Interviewer: What surface of the target does the binder cover?

Designer: A largely hydrophobic helical face and a neighboring patch of positive side chains, on a Paracoccaceae protein of the polyketide cyclase / dehydrase and lipid transport family. The binder is a nanobody. Every structure and binding outcome here comes from prediction, not measurement.

Interviewer: The target sequence is: MKFSTKEDIEAPIEDAFALFVDFDQFERSALRRGGQVRRTDSLKSKGVGMSWDAGFKFRGKARKVSAELIAYDPNDGYEMDVQSSDLNAIATLELMSLSKSRTRATLSVELKPKSLSGRLMIQTMRLGKSRLDKRYRIKASDFARIIERQHKSNVKAQAPL

The starting nanobody, numbered sequentially rather than by an antibody scheme, is: QVQLQESGGGLVQPGGSLRLSCAASGFTFSSPIMYWVRQAPEKGLEWVSTILEWFDLTYYKDSVKGRFTVSRDNAKNTLYLQMNSLKPEDAAQYYCATVYRPNGNEFIYRGQGTQVTVSS

The two are predicted to dock like this:
């Protein structure tokens, strides 16, 4: 089951990509929200094989996921493999330069089942996919606006990323 | 040992309400998906409702939509079905079901059921 949307971002492609791959900031944000996140690789630079274990509570239950960067093409995009007990998700970022100051991001997620529960979940979700597509587009747009606001803040402060 | 126990069935007049409960004992609900199904005399099993915990999503058979509400309380290890505006065609044995996962294996597990009777 696949979700995909396109978002235009008022930033040069290099600056947009740098913000999309600011994994240290995403880790800090997760910790601030009470989650647990830990690197599970020993890589010194960004690239294929970067990985994390993450834990959090949701509706009174402990949840665990692991993530691994499986494709990494600077300024073009990346793919992230996210594993849980019942589902696997492949998250894909694809960037296209529209101009010197504008970038188009294609944000995609494909869900695959890993268990009987996962298969039943995917089958059920298909019954209401249009509502899920709408929720996905809203979440992706919100994220794109966060990226865009961060870029504007960085330009104003002339701070490095 | 491992048991799903439905309760809250009974006799009601048309337009009446019932609240069904499904309590797990001997295990904790581990699957993110749970069902209500029903069976009228000499008929097959009929799907009624599904709840997906991960996405806060509920689904209903068209004939019960707007009248029935499924919910889940993880602290009490219990699934609920609130049934409003009951009709004679809703009369059936109601079962809850989930995926039970002993030792990494997965099985669909269903309780004994609770009877709902609607009479004028």
């Amino acid at each position: 089951m696949k979700f995909s949307t396109k978002e235009d971002i008022e930033a040069p492609i290099e600056d947009a990509f740098a913000l999309f791959v600011d994994f240290d900031q995403f880790e800090r944000s997760a910790l601030r929200r009470g989650g647990q996140v830990r690197r599970t690789d020993s890589l010194k630079s960004k690239g294929v094989g970067m990985s994390w274990d993450a834990g959090f509570k949701f509706r009174g239950k402990a949840r665990k996921v692991s993530a691994e960067l499986i494709a990494y093409d600077p300024n073009d995009g990346y793919e992230m493999d996210v594993q849980s007990s019942d589902l696997n998700a492949i998250a894909t970022l694809e960037l296209m330069s529209l101009s010197k100051s504008r970038t188009r991001a294609t944000l995609s997620v494909e869900l695959k089942p890993k268990s009987l529960s996962g298969r039943l979940m995917i089958q059920t979700m298909r019954l209401g996919k249009s509502r899920l597509d709408k929720r996905y587009r809203i979440k992706a747009s919100d994220f794109a606006r966060i990226i865009e606001r961060q870029h504007k803040s960085n330009v104003k402060a002339q701070a490095p990323l | 040992q491992v048991q799903l126990q439905e309760s809250g069935g009974g006799l009601v007049q048309p337009g009446g309400s019932l609240r069904l409960s499904c309590a797990a004992s001997g295990f904790t609900f581990s699957s993110p998906i749970m069902y209500w199904v029903r069976q009228a005399p000499e008929k097959g099993l009929e799907w009624v409702s599904t709840i997906l915990e991960w996405f806060d999503l509920t689904y209903y058979k068209d004939s019960v939509k707007g009248r029935f509400t499924v919910s889940r309380d993880n602290a009490k290890n219990t699934l609920y079905l609130q049934m409003n505006s009951l009709k004679p065609e809703d009369a059936a044995q109601y079962y809850c079901a989930t995926v039970y996962r002993p030792n990494g294996n997965e099985f669909i597990y269903r309780g004994q059921g609770t009877q709902v009777t609607v009479s004028s």

What does Ser31Gln do in the binder's CDR1?

Designer: It ranks worse. Ser31 hydrogen-bonds to target Ser117, while the longer glutamine finds no steady partner. The starting design remains the parent, the best design so far.

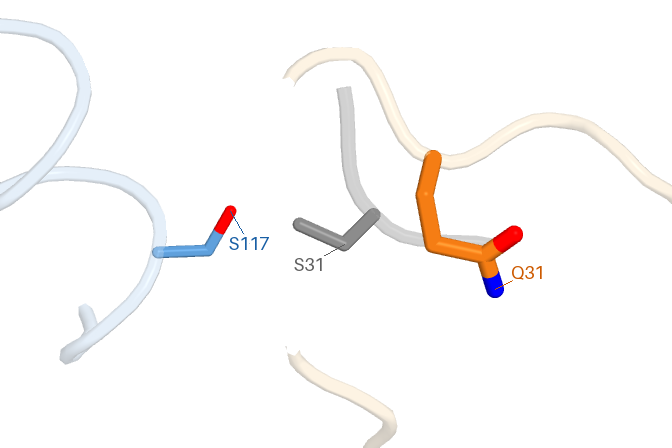
Ser31Gln beside target Ser117, with the old side chain gray, the new one orange and target residues blue. Each close-up shows one of several predicted models, with close polar atoms joined by dashes; the text goes by what most predictions agree on, which may be fewer bonds.

Interviewer: And Leu52Tyr/Tyr59Asn in CDR2?

Designer: Predicted binding is greatly reduced. In the parent, Leu52 rests against target Met121 and Thr124, and Tyr59 against target Thr124 and Leu127. The mutant cannot be placed reliably, so disrupted hydrophobic packing is only an inference.

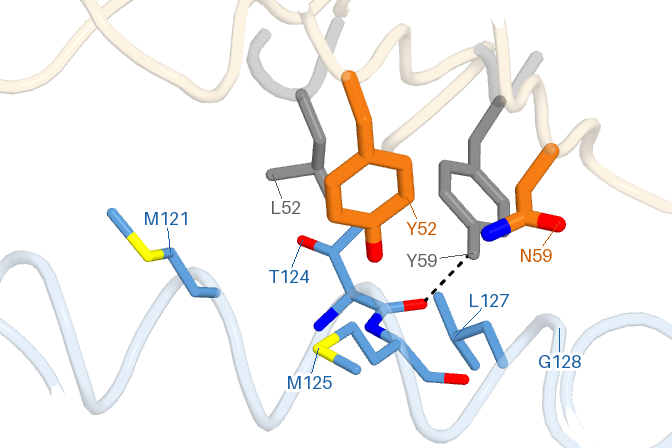
Leu52Tyr/Tyr59Asn near target Met121, Thr124 and Leu127.

Interviewer: What about Glu53Asp/Asn103Asp?

Designer: Predicted binding is essentially unchanged, and the parent stays. In CDR2, Glu53 forms a salt bridge with target Arg63, and Asp53 adds one with target Arg59, without evident benefit. Binder position 103, in CDR3, has no stable contact either way.

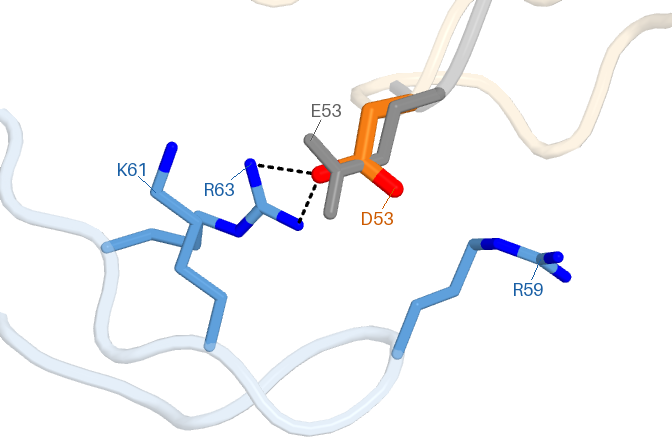
Glu53Asp with target Arg59, Lys61 and Arg63.

Interviewer: And Ser30Asp/Glu53Asp?

Designer: This pair is computed to be favorable and becomes the parent. Asp53 again bridges both target arginines, while CDR1 residue 30 only grazes target Lys61, before and after. Extra negative charge near this basic patch may help, though neither mutation is tested alone.

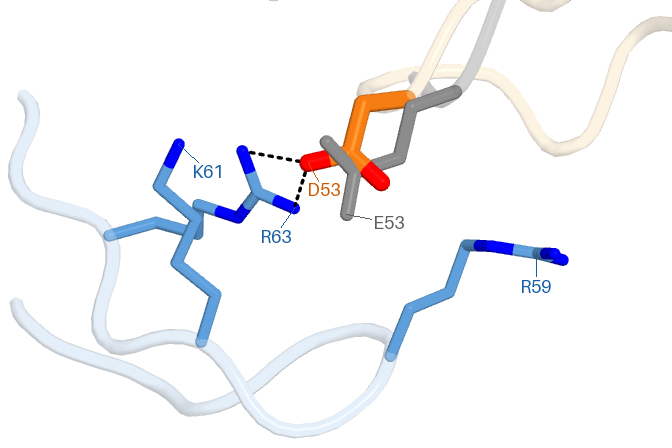
Glu53Asp facing target Arg59, Lys61 and Arg63.

Interviewer: How does Glu106His/Ile108Leu fare in CDR3?

Designer: It is expected to be a much weaker binder. Glu106 hydrogen-bonds to the backbone of target Leu116 and Ser117 and to that serine's side chain, whereas Ile108 only brushes target Leu116. Histidine probably cannot reproduce the carboxylate's network, but the mutant has no trustworthy pose to show this.

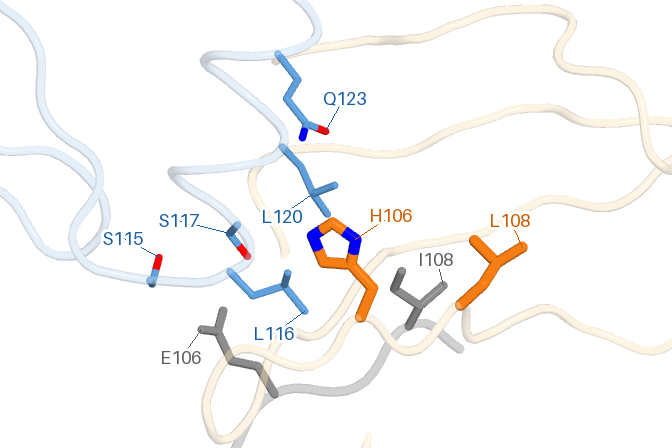
Glu106His/Ile108Leu laid onto the parent's pose, near target Ser115, Leu116 and Ser117.

Interviewer: What happens with Tyr59Val?

Designer: Predicted binding is improved, and the mutation is carried forward. In this parent, Tyr59 contacts only target Thr124; valine reaches target Leu127 too. Nearby, binder Leu57 gains contact with target Thr124, and binder Asp56 gains a backbone hydrogen bond to target Arg135. A compact hydrophobic side chain may let CDR2 settle against the helix.

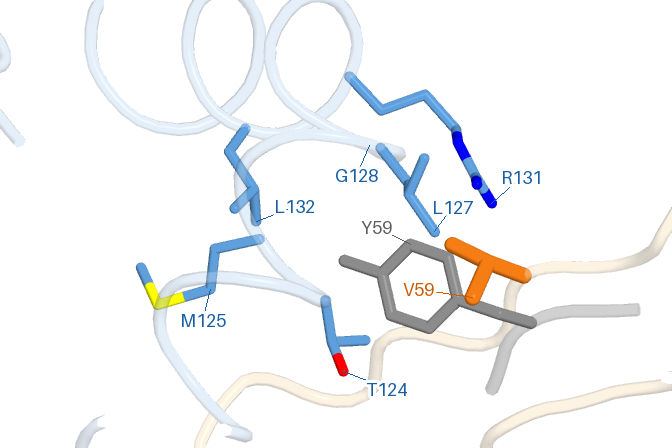
Tyr59Val beside target Thr124, Leu127 and Gly128.

Interviewer: And Val59Tyr/Arg101Lys?

Designer: It ranks far worse. The restored tyrosine loses target Leu127, and binder Leu57 loses target Thr124 and Gly128. In CDR3, Arg101 has a salt bridge with target Asp86, which lysine fails to keep here. Either mutation could contribute.

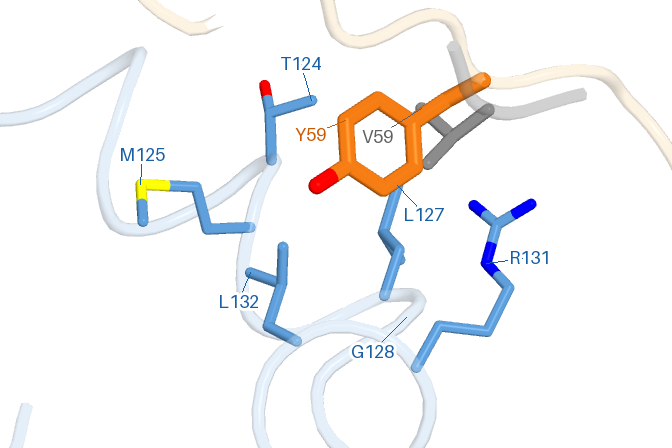
Val59Tyr beside target Thr124, Leu127 and Gly128.

Interviewer: What does Arg101Gly do alone?

Designer: It ranks about level with the parent and is not kept. The bridge to target Asp86 disappears, while binder Val99 picks up target Leu116 and Leu120. Either the bridge is worth little or the new packing compensates.

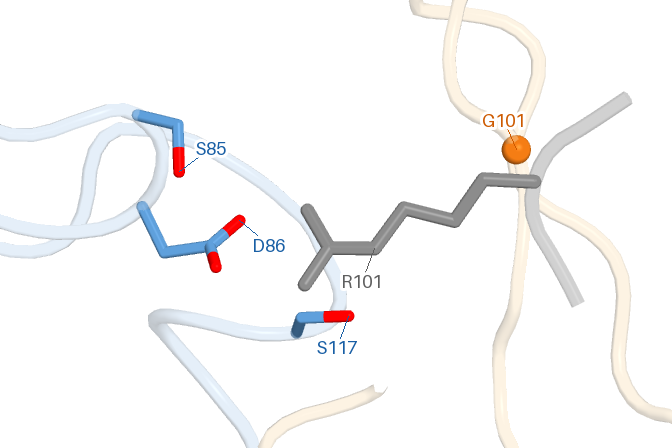
Arg101Gly near target Ser85, Asp86 and Ser117.

Interviewer: And Arg101Lys alone?

Designer: It is computed to be roughly neutral, so arginine stays. This time lysine keeps the bridge to target Asp86, and binder Asp30 gains one with target Lys61. That tolerance suggests Tyr59, alone or in combination, drives the loss in Val59Tyr/Arg101Lys.

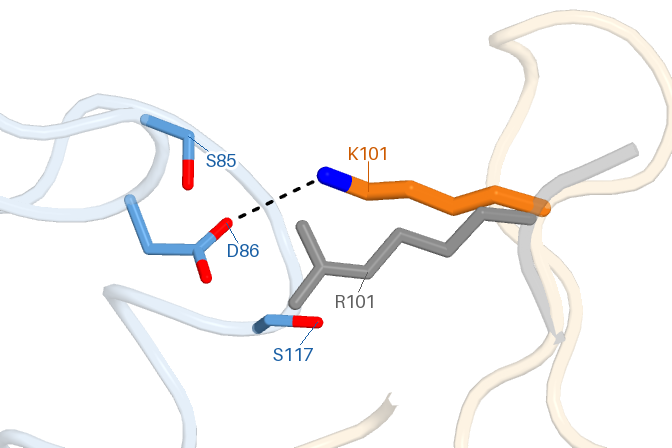
Arg101Lys near target Ser85, Asp86 and Ser117.

Interviewer: How about Ser31Asn/Trp54Asp?

Designer: The pair is expected to enhance affinity and becomes the parent. In CDR2, Trp54 lies against target Phe56, Arg63 and Met121; aspartate trades that packing for salt bridges with target Lys61 and Arg63. Binder residue 31 stays marginal, shifting from target Ser117 toward those two basic residues, and the backbone of binder Asp30 gains a hydrogen bond to target Arg63. Charge complementarity is a plausible reason, but the two mutations are not separated.

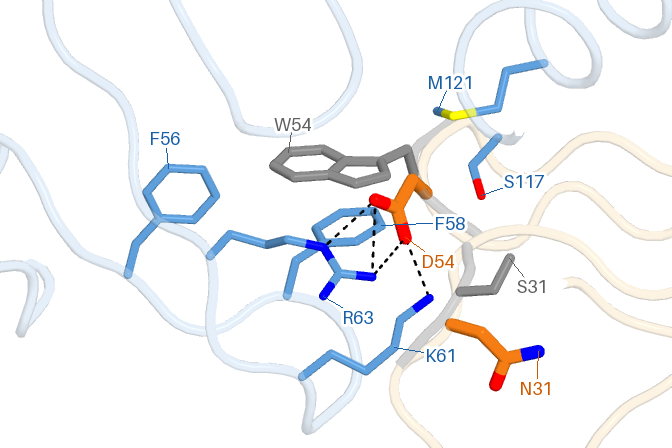
Ser31Asn/Trp54Asp among target Phe56, Lys61, Arg63, Ser117 and Met121.

Interviewer: What comes of Pro32Ser/Arg101Tyr?

Designer: It is computed to be strongly unfavorable. Pro32, in CDR1, sits against target Met121, and serine gives that up. Tyr101 keeps the hydrogen bond that arginine now makes to target Ser117 but loses the bridge to target Asp86. Since binder position 101 tolerates glycine in the previous parent, I suspect the loss of proline, which may also shape its loop.

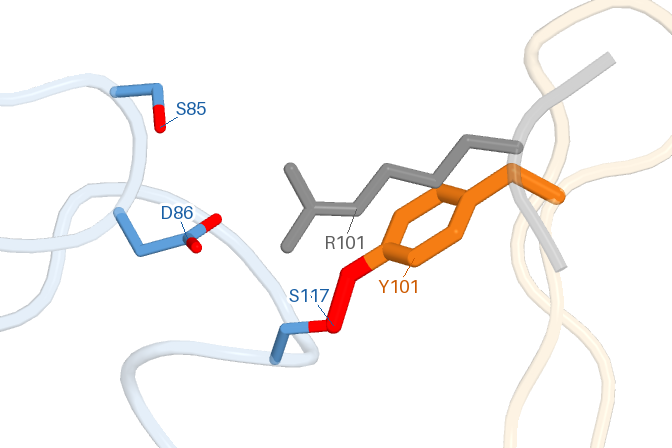
Arg101Tyr with target Ser85, Asp86 and Ser117.

Interviewer: And Leu57Trp/Arg101Gly?

Designer: This mutant is expected to be a weaker binder. Leu57, in CDR2, fits against target Thr124, Gly128 and Leu132. Tryptophan leaves the first of these and extends to target Arg131 and Arg135, while Gly101 loses target Asp86 and Ser117. The bulky ring may displace CDR2, as binder Phe55 loses target Leu111, though glycine could also carry a cost in this parent.

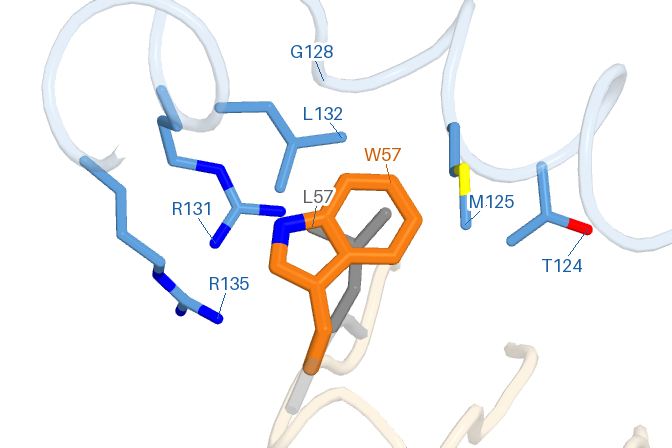
Leu57Trp among target Thr124, Gly128, Arg131, Leu132 and Arg135.

Interviewer: What about Ile33His/Val59Gln?

Designer: Predicted binding is sharply reduced. Ile33, in CDR1, touches target Leu120 and Met121, and histidine retains only the methionine. Gln59 keeps valine's partners, target Thr124 and Leu127, but the binder's framework Trp47 loses that leucine. Both mutations put polar groups on a largely hydrophobic surface, a likely cost that I cannot divide between them.

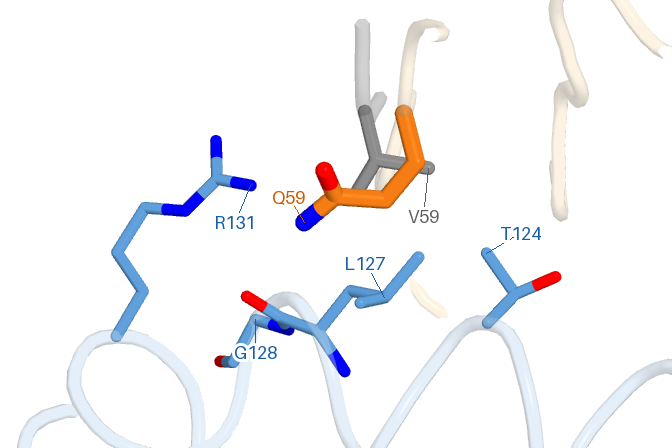
Val59Gln against target Thr124 and Leu127.

Interviewer: How does Asp54Glu compare?

Designer: It is expected to reduce affinity. Aspartate bridges both target Lys61 and Arg63, but glutamate holds only the arginine. Binder Ile33 and Phe55 also lose target Met121. The charge is the same, so side-chain length appears to matter here.

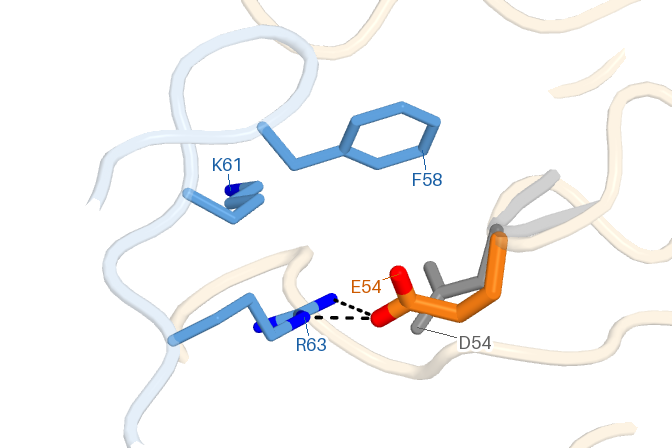
Asp54Glu with target Phe58, Lys61 and Arg63.

Interviewer: And Pro32Lys/Arg101Tyr?

Designer: That mutant ranks worse. Lys32 loses proline's contact with target Met121. Tyr101 gives up target Asp86, though it lies against target Leu116 and Ser117 and hydrogen-bonds to the leucine's backbone. As in the Pro32Ser pair, binder Asp30 and Tyr35 lose contacts, suggesting a disturbed CDR1. Both pairs contain Tyr101, however, so proline's role remains unproven.

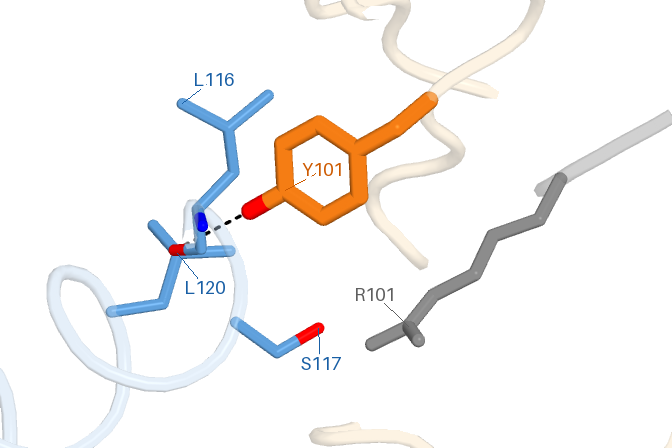
Arg101Tyr near target Leu116, Ser117 and Leu120, with the parent laid onto the mutant's pose.

Interviewer: What does Asp30Gln/Asp53Val do?

Designer: It is computed to be unfavorable. Gln30 still touches target Lys61 but lacks the backbone hydrogen bond to target Arg63. Asp53 bridges target Arg59 and Lys61 in this parent, whereas valine offers only a backbone hydrogen bond to the arginine. Binder Asp54 also loses its bridge to the lysine. Removing two acids probably weakens the match to the basic patch.

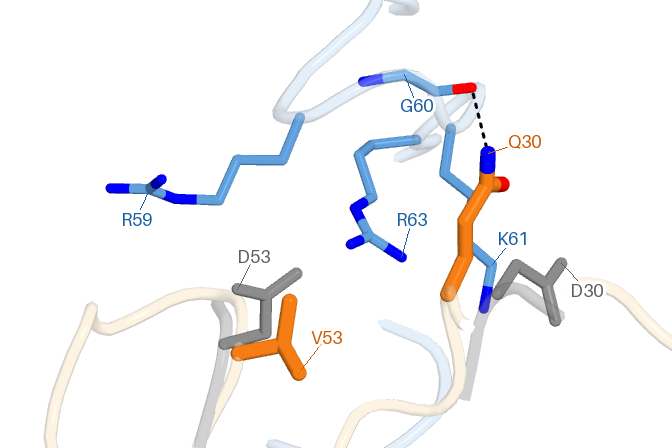
Asp30Gln/Asp53Val beside target Arg59, Lys61 and Arg63.

Interviewer: Which design ranks best overall?

Designer: The one carrying Ser30Asp/Ser31Asn/Glu53Asp/Trp54Asp/Tyr59Val, which is expected to be a far stronger binder than the start. Its predicted interface is confident, and its sequence is: QVQLQESGGGLVQPGGSLRLSCAASGFTFDNPIMYWVRQAPEKGLEWVSTILDDFDLTVYKDSVKGRFTVSRDNAKNTLYLQMNSLKPEDAAQYYCATVYRPNGNEFIYRGQGTQVTVSS

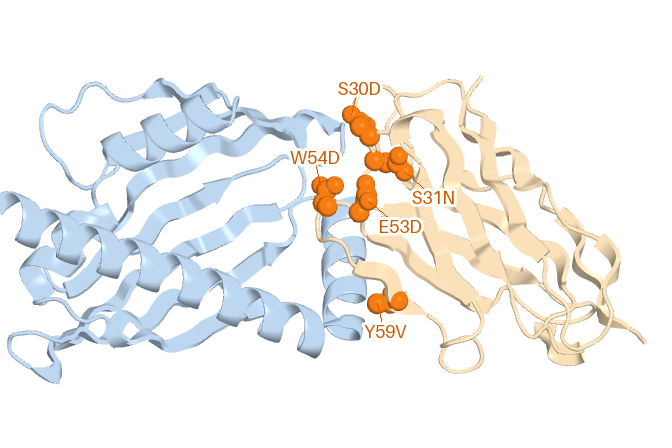
The whole final complex, with the target pale blue, the binder pale orange and side chains that differ from the start as orange spheres.

Interviewer: So what does this target want from a binder?

Designer: The predictions favor acids facing target Arg59, Lys61 and Arg63: binder Asp53, Asp54 and Asp56, with Asp30 alongside. At binder position 54, the shorter acid is preferred.

Across the helical face, they favor hydrophobic packing from binder Pro32, Ile33, Leu52, Phe55, Leu57 and a compact Val59. In CDR3, Glu106 supplies hydrogen bonds to target Leu116 and Ser117, while binder position 101 seems more tolerant.

They argue against removing those acids, placing glutamine at binder position 31, introducing polar side chains into the hydrophobic patch, or putting large aromatics at binder positions 52, 57 and 59. Much of that rests on paired mutations, so the clearest preferences at the interface are valine over tyrosine at 59 and aspartate over glutamate at 54.